Interviewer: The target is a nuclear transport factor 2 family protein from Paenibacillus, possibly a single domain of it: MIEREQVIEKYFQSWIHKNNSILSQIFDPNIAYTECYGPEYHGLATITKWFDDWNTRGTVLVWTIKQFIHQGSMTAVEWYFKCEYESVLSLYII

The starting binder is a nanobody, numbered sequentially along its chain: QVQLQESGGGSVQAGGSLRLSCVASGSIGRIKRMDWYRQAPGKQRELVAGISNKGYTTYGDFVKGRFTISRDNAKNTVYLQMDSLKPEDTAVYYCAALVLYSEDDAYRYWGHGTQVTVSS

Predicted complex (target, then binder):
């Protein structure tokens, strides 16, 4: 498993285990992180706060890597995802 | 299948302590995390504490250092040590286990709950 794939796997596992201590090994301090529909988080501190806040109200049930597609400095990941969020159980496949 | 058995609930005066236990049995090798939830009458069920199979812990905001989750892997048991109890902690406390059945399939099992009553 090549180095960038190992970083992505660590990231997925951090959510499975709610492990915020490993995020500094995953993200550059000046990272720009964009969610699908708009929010951008700038910097490791901001991502860590978001991670912690989300994980007090939700749980990632499954996050499985299906494949990696690399092109130069870019990597795309195909994955399967399920979670629960807040007191109401919502199951989504993305 | 996973079965969960809670114990250790009861009545205590404010400021007191209780220790809850949850024993898991059955197909326990695929448990990814175990959590404690609570539900008071008329309120939604809320996370109290959780621990992953790697030992990472999470606590609800209201805990504020008063509760500690721990695990004894040899006994397949998760504990919730509850200190400095307040009347607001009165609720039914449920153990839950997240089980991974396959690469894409996970399910959450629930215990029957144990009553915690804190009187002023």
């Amino acid at each position: 498993m090549i180095e960038r794939e190992q970083v992505i796997e660590k990231y997925f596992q951090s959510w499975i285990h709610k492990n915020n201590s490993i995020l500094s090994q995953i993200f550059d301090p000046n990272i720009a992180y964009t969610e699908c529909y708009g929010p951008e988080y700038h910097g490791l501190a901001t991502i860590t706060k978001w991670f912690d806040d989300w994980n007090t109200r939700g749980t990632v049930l499954v996050w499985t890597i299906k494949q990696f597609i690399h092109q130069g400095s870019m990597t795309a990941v195909e994955w399967y995802f399920k979670c629960e969020y807040e007191s109401v159980l919502s199951l989504y496949i993305i | 299948q996973v079965q969960l058995q809670e114990s250790g609930g009861g009545s205590v005066q404010a400021g007191g302590s209780l220790r809850l236990s949850c024993v898991a049995s059955g197909s326990i090798g695929r448990i990814k995390r175990m959590d404690w939830y609570r539900q008071a009458p008329g309120k939604q069920r809320e996370l109290v504490a959780g621990i992953s199979n790697k030992g990472y812990t999470t606590y609800g905001d209201f805990v504020k250092g008063r509760f500690t989750i721990s695990r004894d892997n040899a006994k397949n048991t998760v504990y919730l040590q509850m200190d400095s109890l307040k009347p607001e902690d009165t609720a039914v406390y449920y153990c839950a286990a997240l089980v991974l059945y396959s690469e894409d399939d996970a399910y959450r099992y629930w215990g029957h709950g144990t009553q915690v009553t804190v009187s002023s």

Where do they meet?

Designer: The binder's CDR1 and CDR2 face target H17, K18 and N19, where a helix runs into a loop. CDR3 lies against target strands carrying L61, T64, K66, Y80 and E84. All structures and outcomes here are computed predictions, untested by experiment.

Interviewer: Each trial mutates the working design, the best binder so far. Is R33W, in CDR1, expected to weaken binding?

Designer: Yes, much weaker binding is predicted. Binder R33 rests against target K18 despite their shared positive charge. Tryptophan removes that repulsion, yet no reliable pose emerges, perhaps because its rigid rings fit poorly.

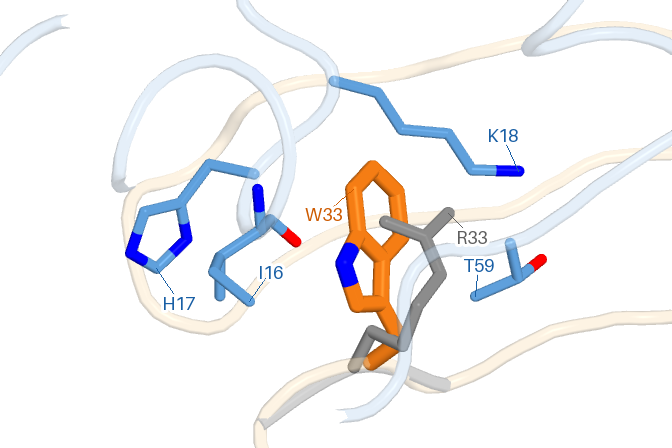
R33W overlaid on the earlier pose near target I16, H17, K18 and T59, with the old side chain gray, the new one orange and target residues blue. These views use one predicted model apiece and draw its polar contacts as dashes; the description keeps to bonds found in a majority of the models.

Interviewer: What are L98N and L100R, in CDR3, likely to do to binding?

Designer: They are expected to diminish it sharply. Binder L98 packs against target L61, while L100 grazes target V62. With both leucines made polar, the binder has no dependable placement. Either mutation could be responsible.

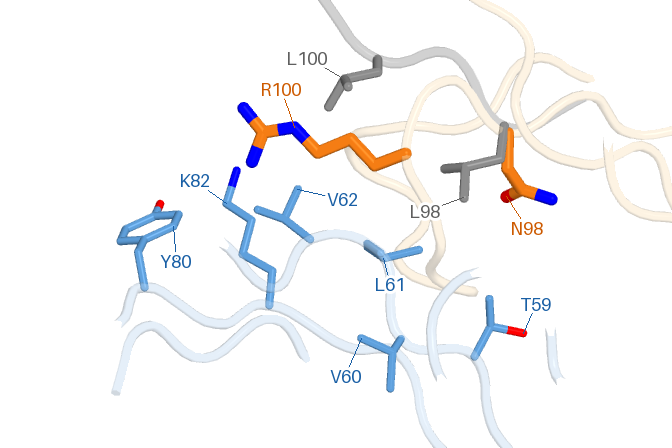
L98N and L100R overlaid on the earlier pose near target L61 and V62.

Interviewer: How would you classify S52Q, in CDR2?

Designer: Strongly affinity-reducing, by prediction. Binder S52 sits against target H17 and hydrogen-bonds to it. Glutamine can also hydrogen-bond, but the pose becomes uncertain, suggesting it is too long for this spot.

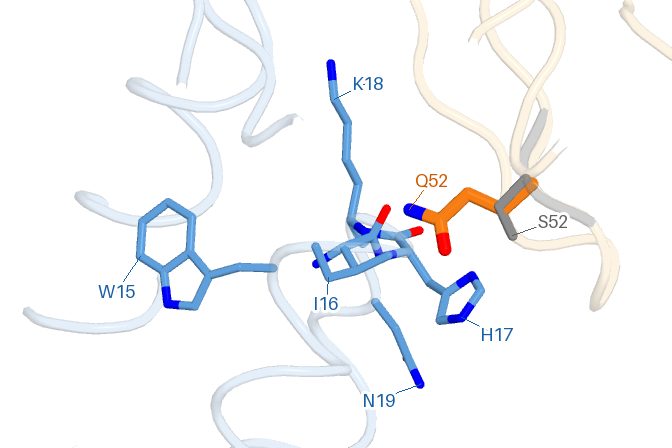
S52Q overlaid on the earlier pose near target H17 and its neighbors.

Interviewer: How do T58S in CDR2 and A106Y in CDR3 alter the interaction?

Designer: It is predicted to be greatly diminished. Binder T58 leans on target K18, and A106 skims target L61, V62 and K82. No convincing complex forms. Losing a methyl group or adding a bulky ring could each explain that.

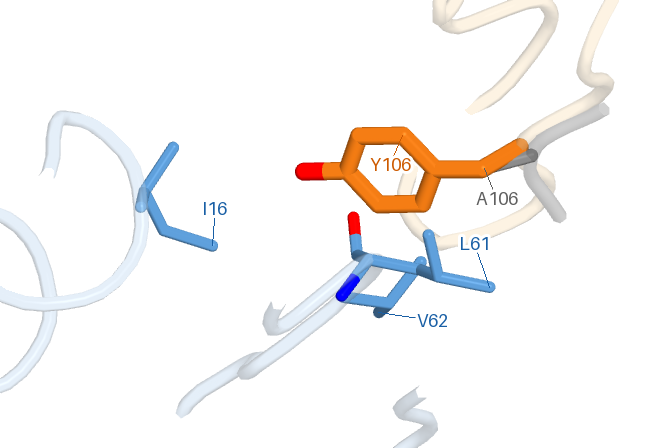
A106Y overlaid on the earlier pose near target I16, L61 and V62.

Interviewer: Do N53S and K54E, in CDR2, give better predicted affinity?

Designer: Yes, better predicted affinity, and both carry forward. Binder N53 hydrogen-bonds to target H17, whereas serine hardly reaches it. E54 packs against that histidine as lysine does, and binder R108 gains contact with target T59. These contacts don't clearly explain the gain.

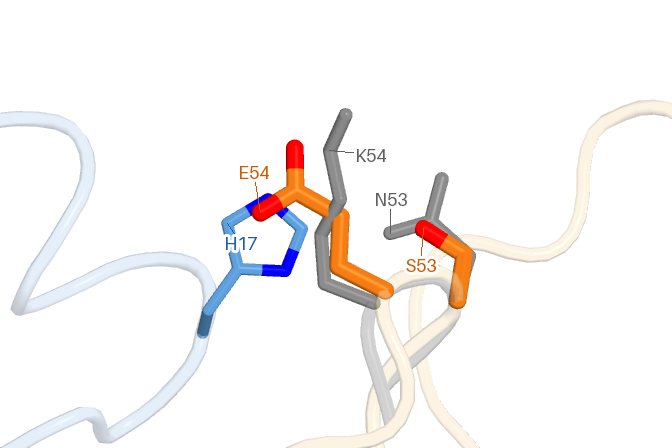
K54E and N53S beside target H17.

Interviewer: Is weaker binding predicted with E54K and, in CDR3, Y107E?

Designer: No, better binding is predicted, and both join the working design. The restored lysine still lies against target H17, so either charge can make that contact. Neither tyrosine nor glutamate at binder 107 touches the target steadily, and binder R108 loses target T59. The contacts leave this improvement unexplained.

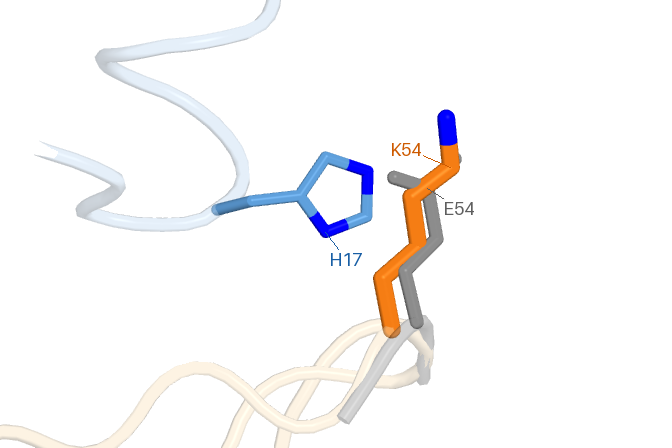
E54K beside target H17.

Interviewer: What are Y56Q in CDR2 and A106L likely to do?

Designer: They are expected to cut binding severely. Binder Y56 covers target H17 and N19 and hydrogen-bonds to N19. Glutamine lacks that broad ring, while leucine may crowd the target strands beside binder 106. No reliable pose remains to separate those effects.

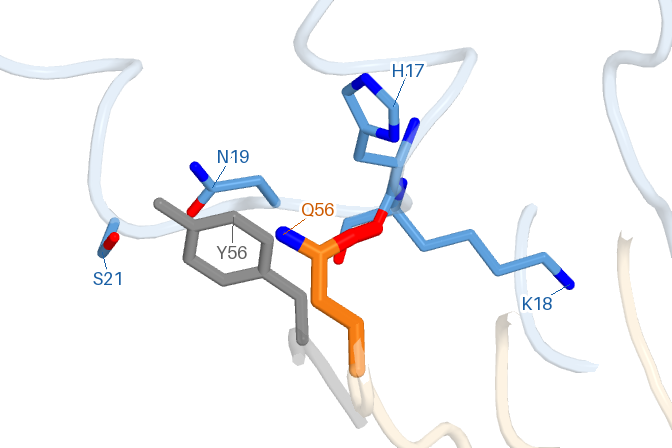
Y56Q near target H17, K18, N19 and S21.

Interviewer: How would you classify K54S with D104Y, in CDR3?

Designer: Strongly affinity-reducing in the prediction. The short serine mostly loses contact with target H17. Binder D104 hydrogen-bonds to target T64, forms a salt bridge with K66 and touches Y80; tyrosine only packs against T64 and Y80. Binder E103 also loses its bridge to target K66, and binder T58 leaves target K18. A new hydrogen bond from binder R33 to the target H17 backbone apparently cannot compensate.

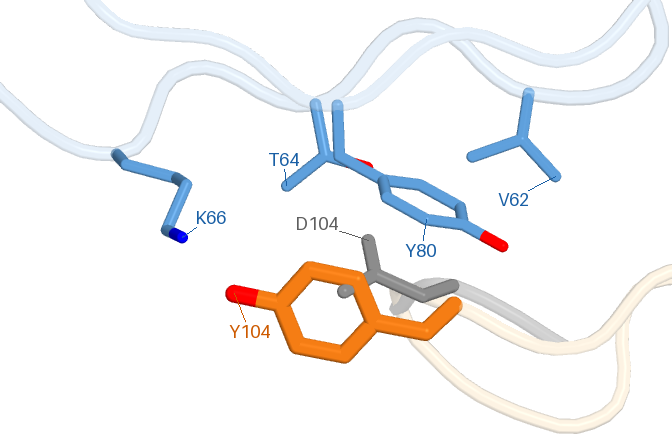
D104Y near target V62, T64, K66 and Y80.

Interviewer: How do S52T and, in CDR3, E103D change the interaction?

Designer: It is predicted to weaken greatly, with no settled pose. Threonine adds a branch beside target H17. Binder E103 contacts target T64, including a backbone hydrogen bond, and pairs with target K66, which the shorter aspartate may struggle to reach. Either change could matter.

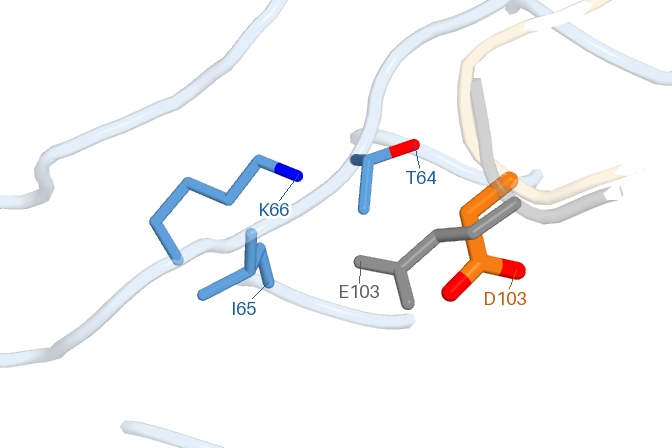
E103D near target T64, I65 and K66.

Interviewer: Does S52D with D104Y improve predicted affinity?

Designer: No, predicted affinity is far poorer, and the placement is uncertain. A carboxylate replaces the small hydroxyl facing target H17, while binder 104 loses the charge that pairs with target K66. Both ends of the interface change, so the cause is ambiguous.

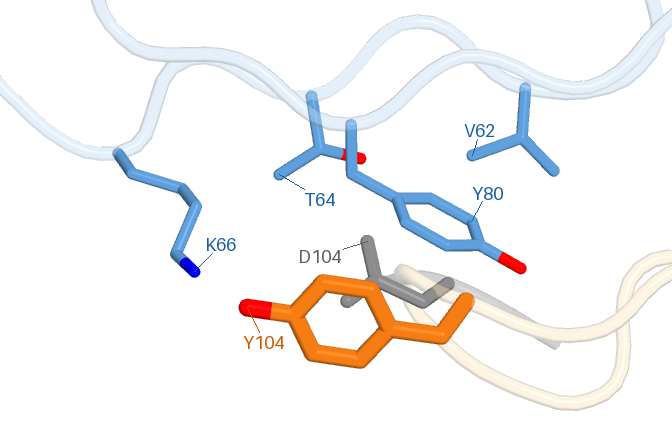
D104Y beside target T64, K66 and Y80.

Interviewer: Is the variant with S52T and S53Y expected to bind less well?

Designer: Yes, far weaker binding is predicted. Binder S52 bonds to target H17, and S53 just brushes it. Enlarging both may crowd the histidine, though there is no trustworthy pose to show it.

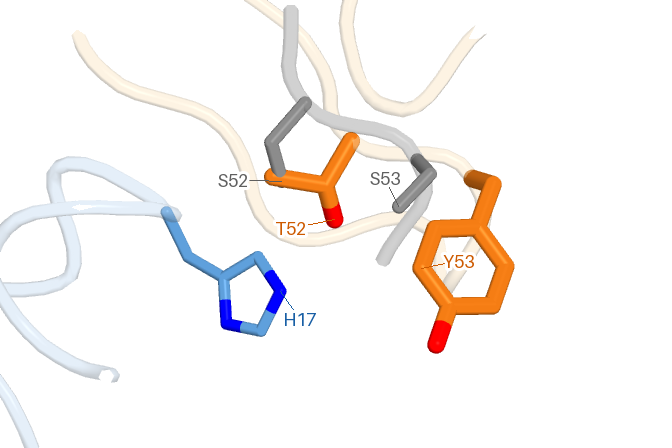
S52T and S53Y beside target H17.

Interviewer: What is S52I with E103D likely to do?

Designer: The pair is expected to diminish binding sharply. Isoleucine has no hydroxyl to offer target H17, and aspartate shortens the reach toward target K66. Again the binder finds no clear position, and neither mutation is isolated.

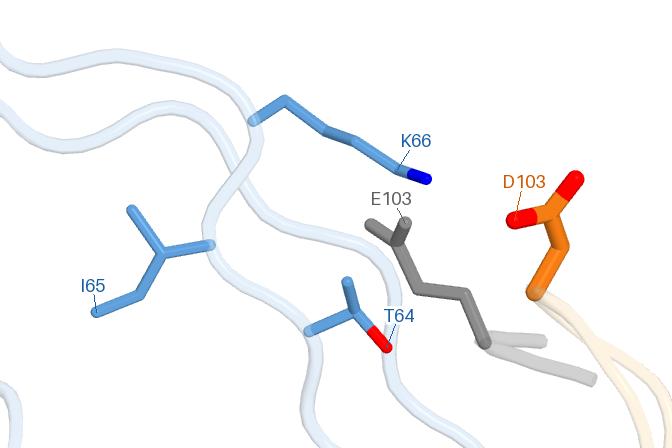
E103D overlaid on the earlier pose near target T64, I65 and K66.

Interviewer: How would you classify K32E with R33G, in CDR1?

Designer: Heavily affinity-reducing, as modelled, with no dependable pose. Binder K32 only grazes target I16 and H17. Glycine removes the arginine's packing against target K18 and may loosen the loop. Taking positive charge away from that lysine's surroundings appears insufficient by itself.

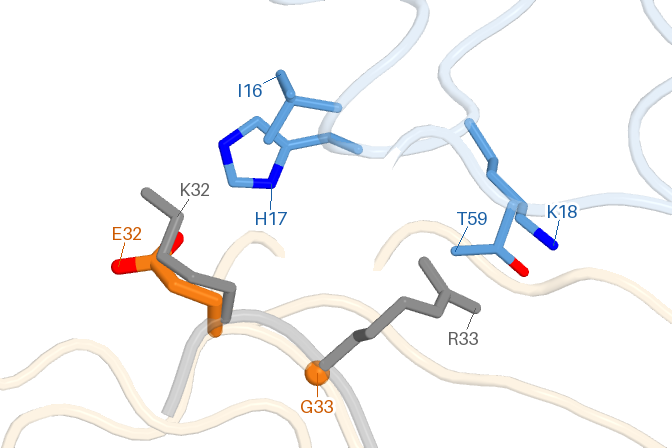
R33G and K32E overlaid on the earlier pose near target I16, H17, K18 and T59.

Interviewer: How does K54Y alter the interaction?

Designer: It is predicted to be much diminished, leaving the pose unresolved. Lysine and glutamate both pack against target H17 from here, so a long, flexible side chain may suit it better than a stiff ring.

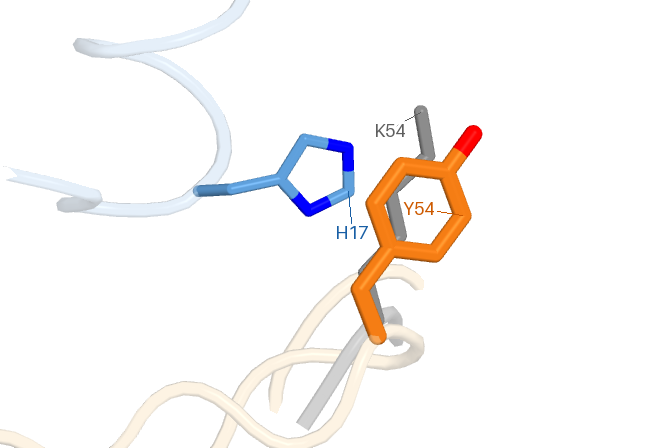
K54Y beside target H17.

Interviewer: Does D104Y alone give better predicted affinity?

Designer: No, predicted affinity is about equal, so the working design keeps D104. Tyrosine retains contact with target Y80, but the hydrogen bond to target T64 goes, as do the salt bridges from binder 103 and 104 to target K66. Aromatic packing may compensate. This points to K54S and S52D, alone or in combination with the tyrosine, in the earlier losses.

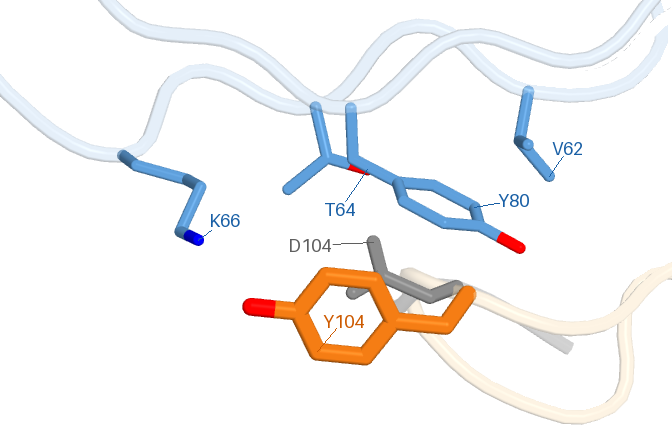
D104Y alone, near target V62, T64, K66 and Y80.

Interviewer: Is weaker binding predicted for L98N alone?

Designer: No, better binding is predicted, and it enters the working design. Asparagine, similar in size to leucine, keeps the packing against target L61 and adds a hydrogen bond to target T59. Binder A106 now packs against target L61, binder E107 pairs with target K82, and binder R33 bonds to the target H17 backbone, although binder T58 loses target K18. That casts suspicion on L100R in the earlier pair, though the background differs.

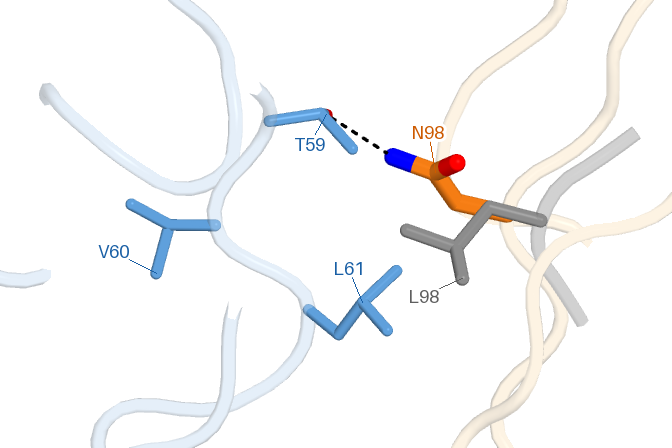
L98N near target T59, V60 and L61.

Interviewer: What is D105N, in CDR3, likely to do?

Designer: Likely very little, so the working design stays. Binder D105 scarcely touches target V62, and asparagine makes no lasting contact. The charge seems unimportant here.

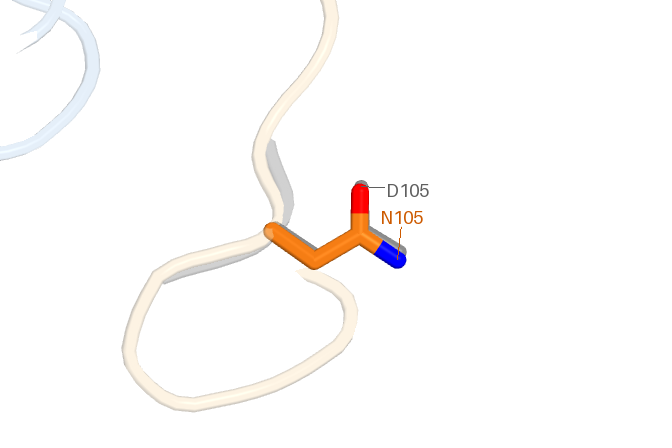
D105N, with no target residue close enough to draw.

Interviewer: How would you classify N98R with D104E?

Designer: Strongly affinity-reducing, by prediction, with no credible pose. Arginine is much longer than the asparagine fitted against target T59 and L61. Glutamate keeps its charge but may disturb the bonds to target T64 and K66. Since binder 104 tolerates tyrosine, I suspect the arginine, without proof.

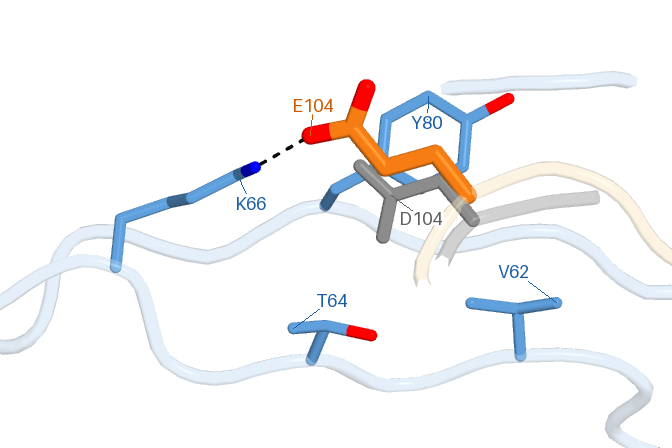
D104E near target V62, T64, K66 and Y80.

Interviewer: How do S52A and S53Y alter the interaction?

Designer: It is predicted to be diminished, though less drastically than with S52T and S53Y. Alanine still packs against target H17 but cannot hydrogen-bond to it, and tyrosine gives up serine's faint contact there. Small size at binder 52 may preserve the pose, though either mutation could cause the loss.

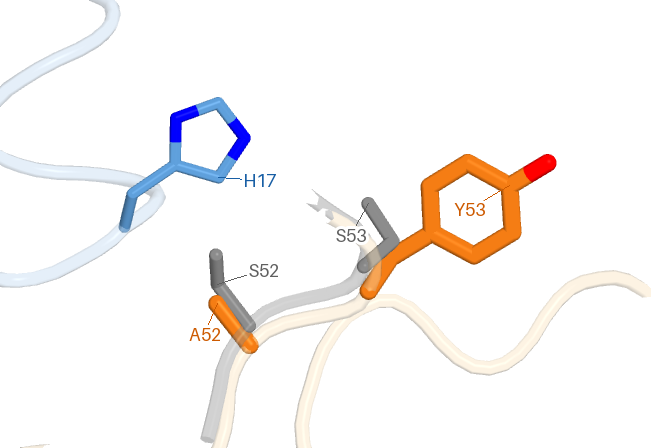
S52A and S53Y beside target H17.

Interviewer: Which design is best overall?

Designer: The one carrying N53S, L98N and Y107E. It is predicted to bind far better than the start, with moderate confidence in its interface. Its sequence is: QVQLQESGGGSVQAGGSLRLSCVASGSIGRIKRMDWYRQAPGKQRELVAGISSKGYTTYGDFVKGRFTISRDNAKNTVYLQMDSLKPEDTAVYYCAANVLYSEDDAERYWGHGTQVTVSS

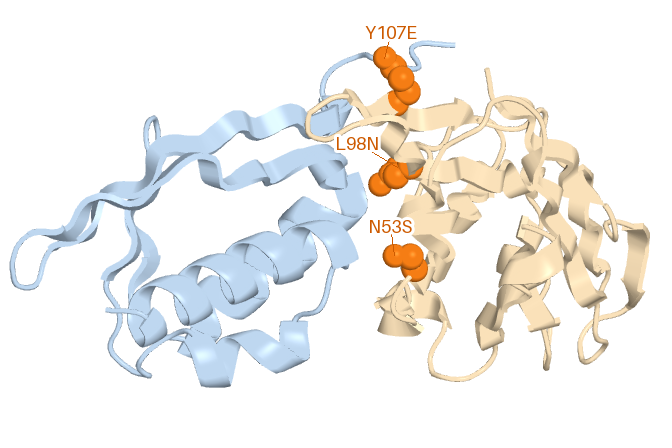
The final complex, with the target pale blue, the binder pale orange and side chains that differ from the start as orange spheres.

Interviewer: What does this target want from a binder?

Designer: Around target H17, K18 and N19, the predictions favor a small hydrogen-bonding serine at binder 52, a long flexible side chain at 54, and the original R33 and Y56. Along the target strands, they favor a compact amide at binder 98, bonding to target T59 while packing against L61. The best design also pairs binder E103 and D104 with target K66 and binder E107 with target K82, and packs binder R108 against target T59, L61 and E84. Binder 104 tolerates tyrosine, however, and 105 tolerates losing its charge.

The predictions disfavor glutamine at binder 52 and the aromatic replacements tried at 33 and 54. On weaker evidence, from paired mutations, they also argue against other enlargements at 52, bulk at 106, shortening 54 or 103, and arginine at 98 or 100.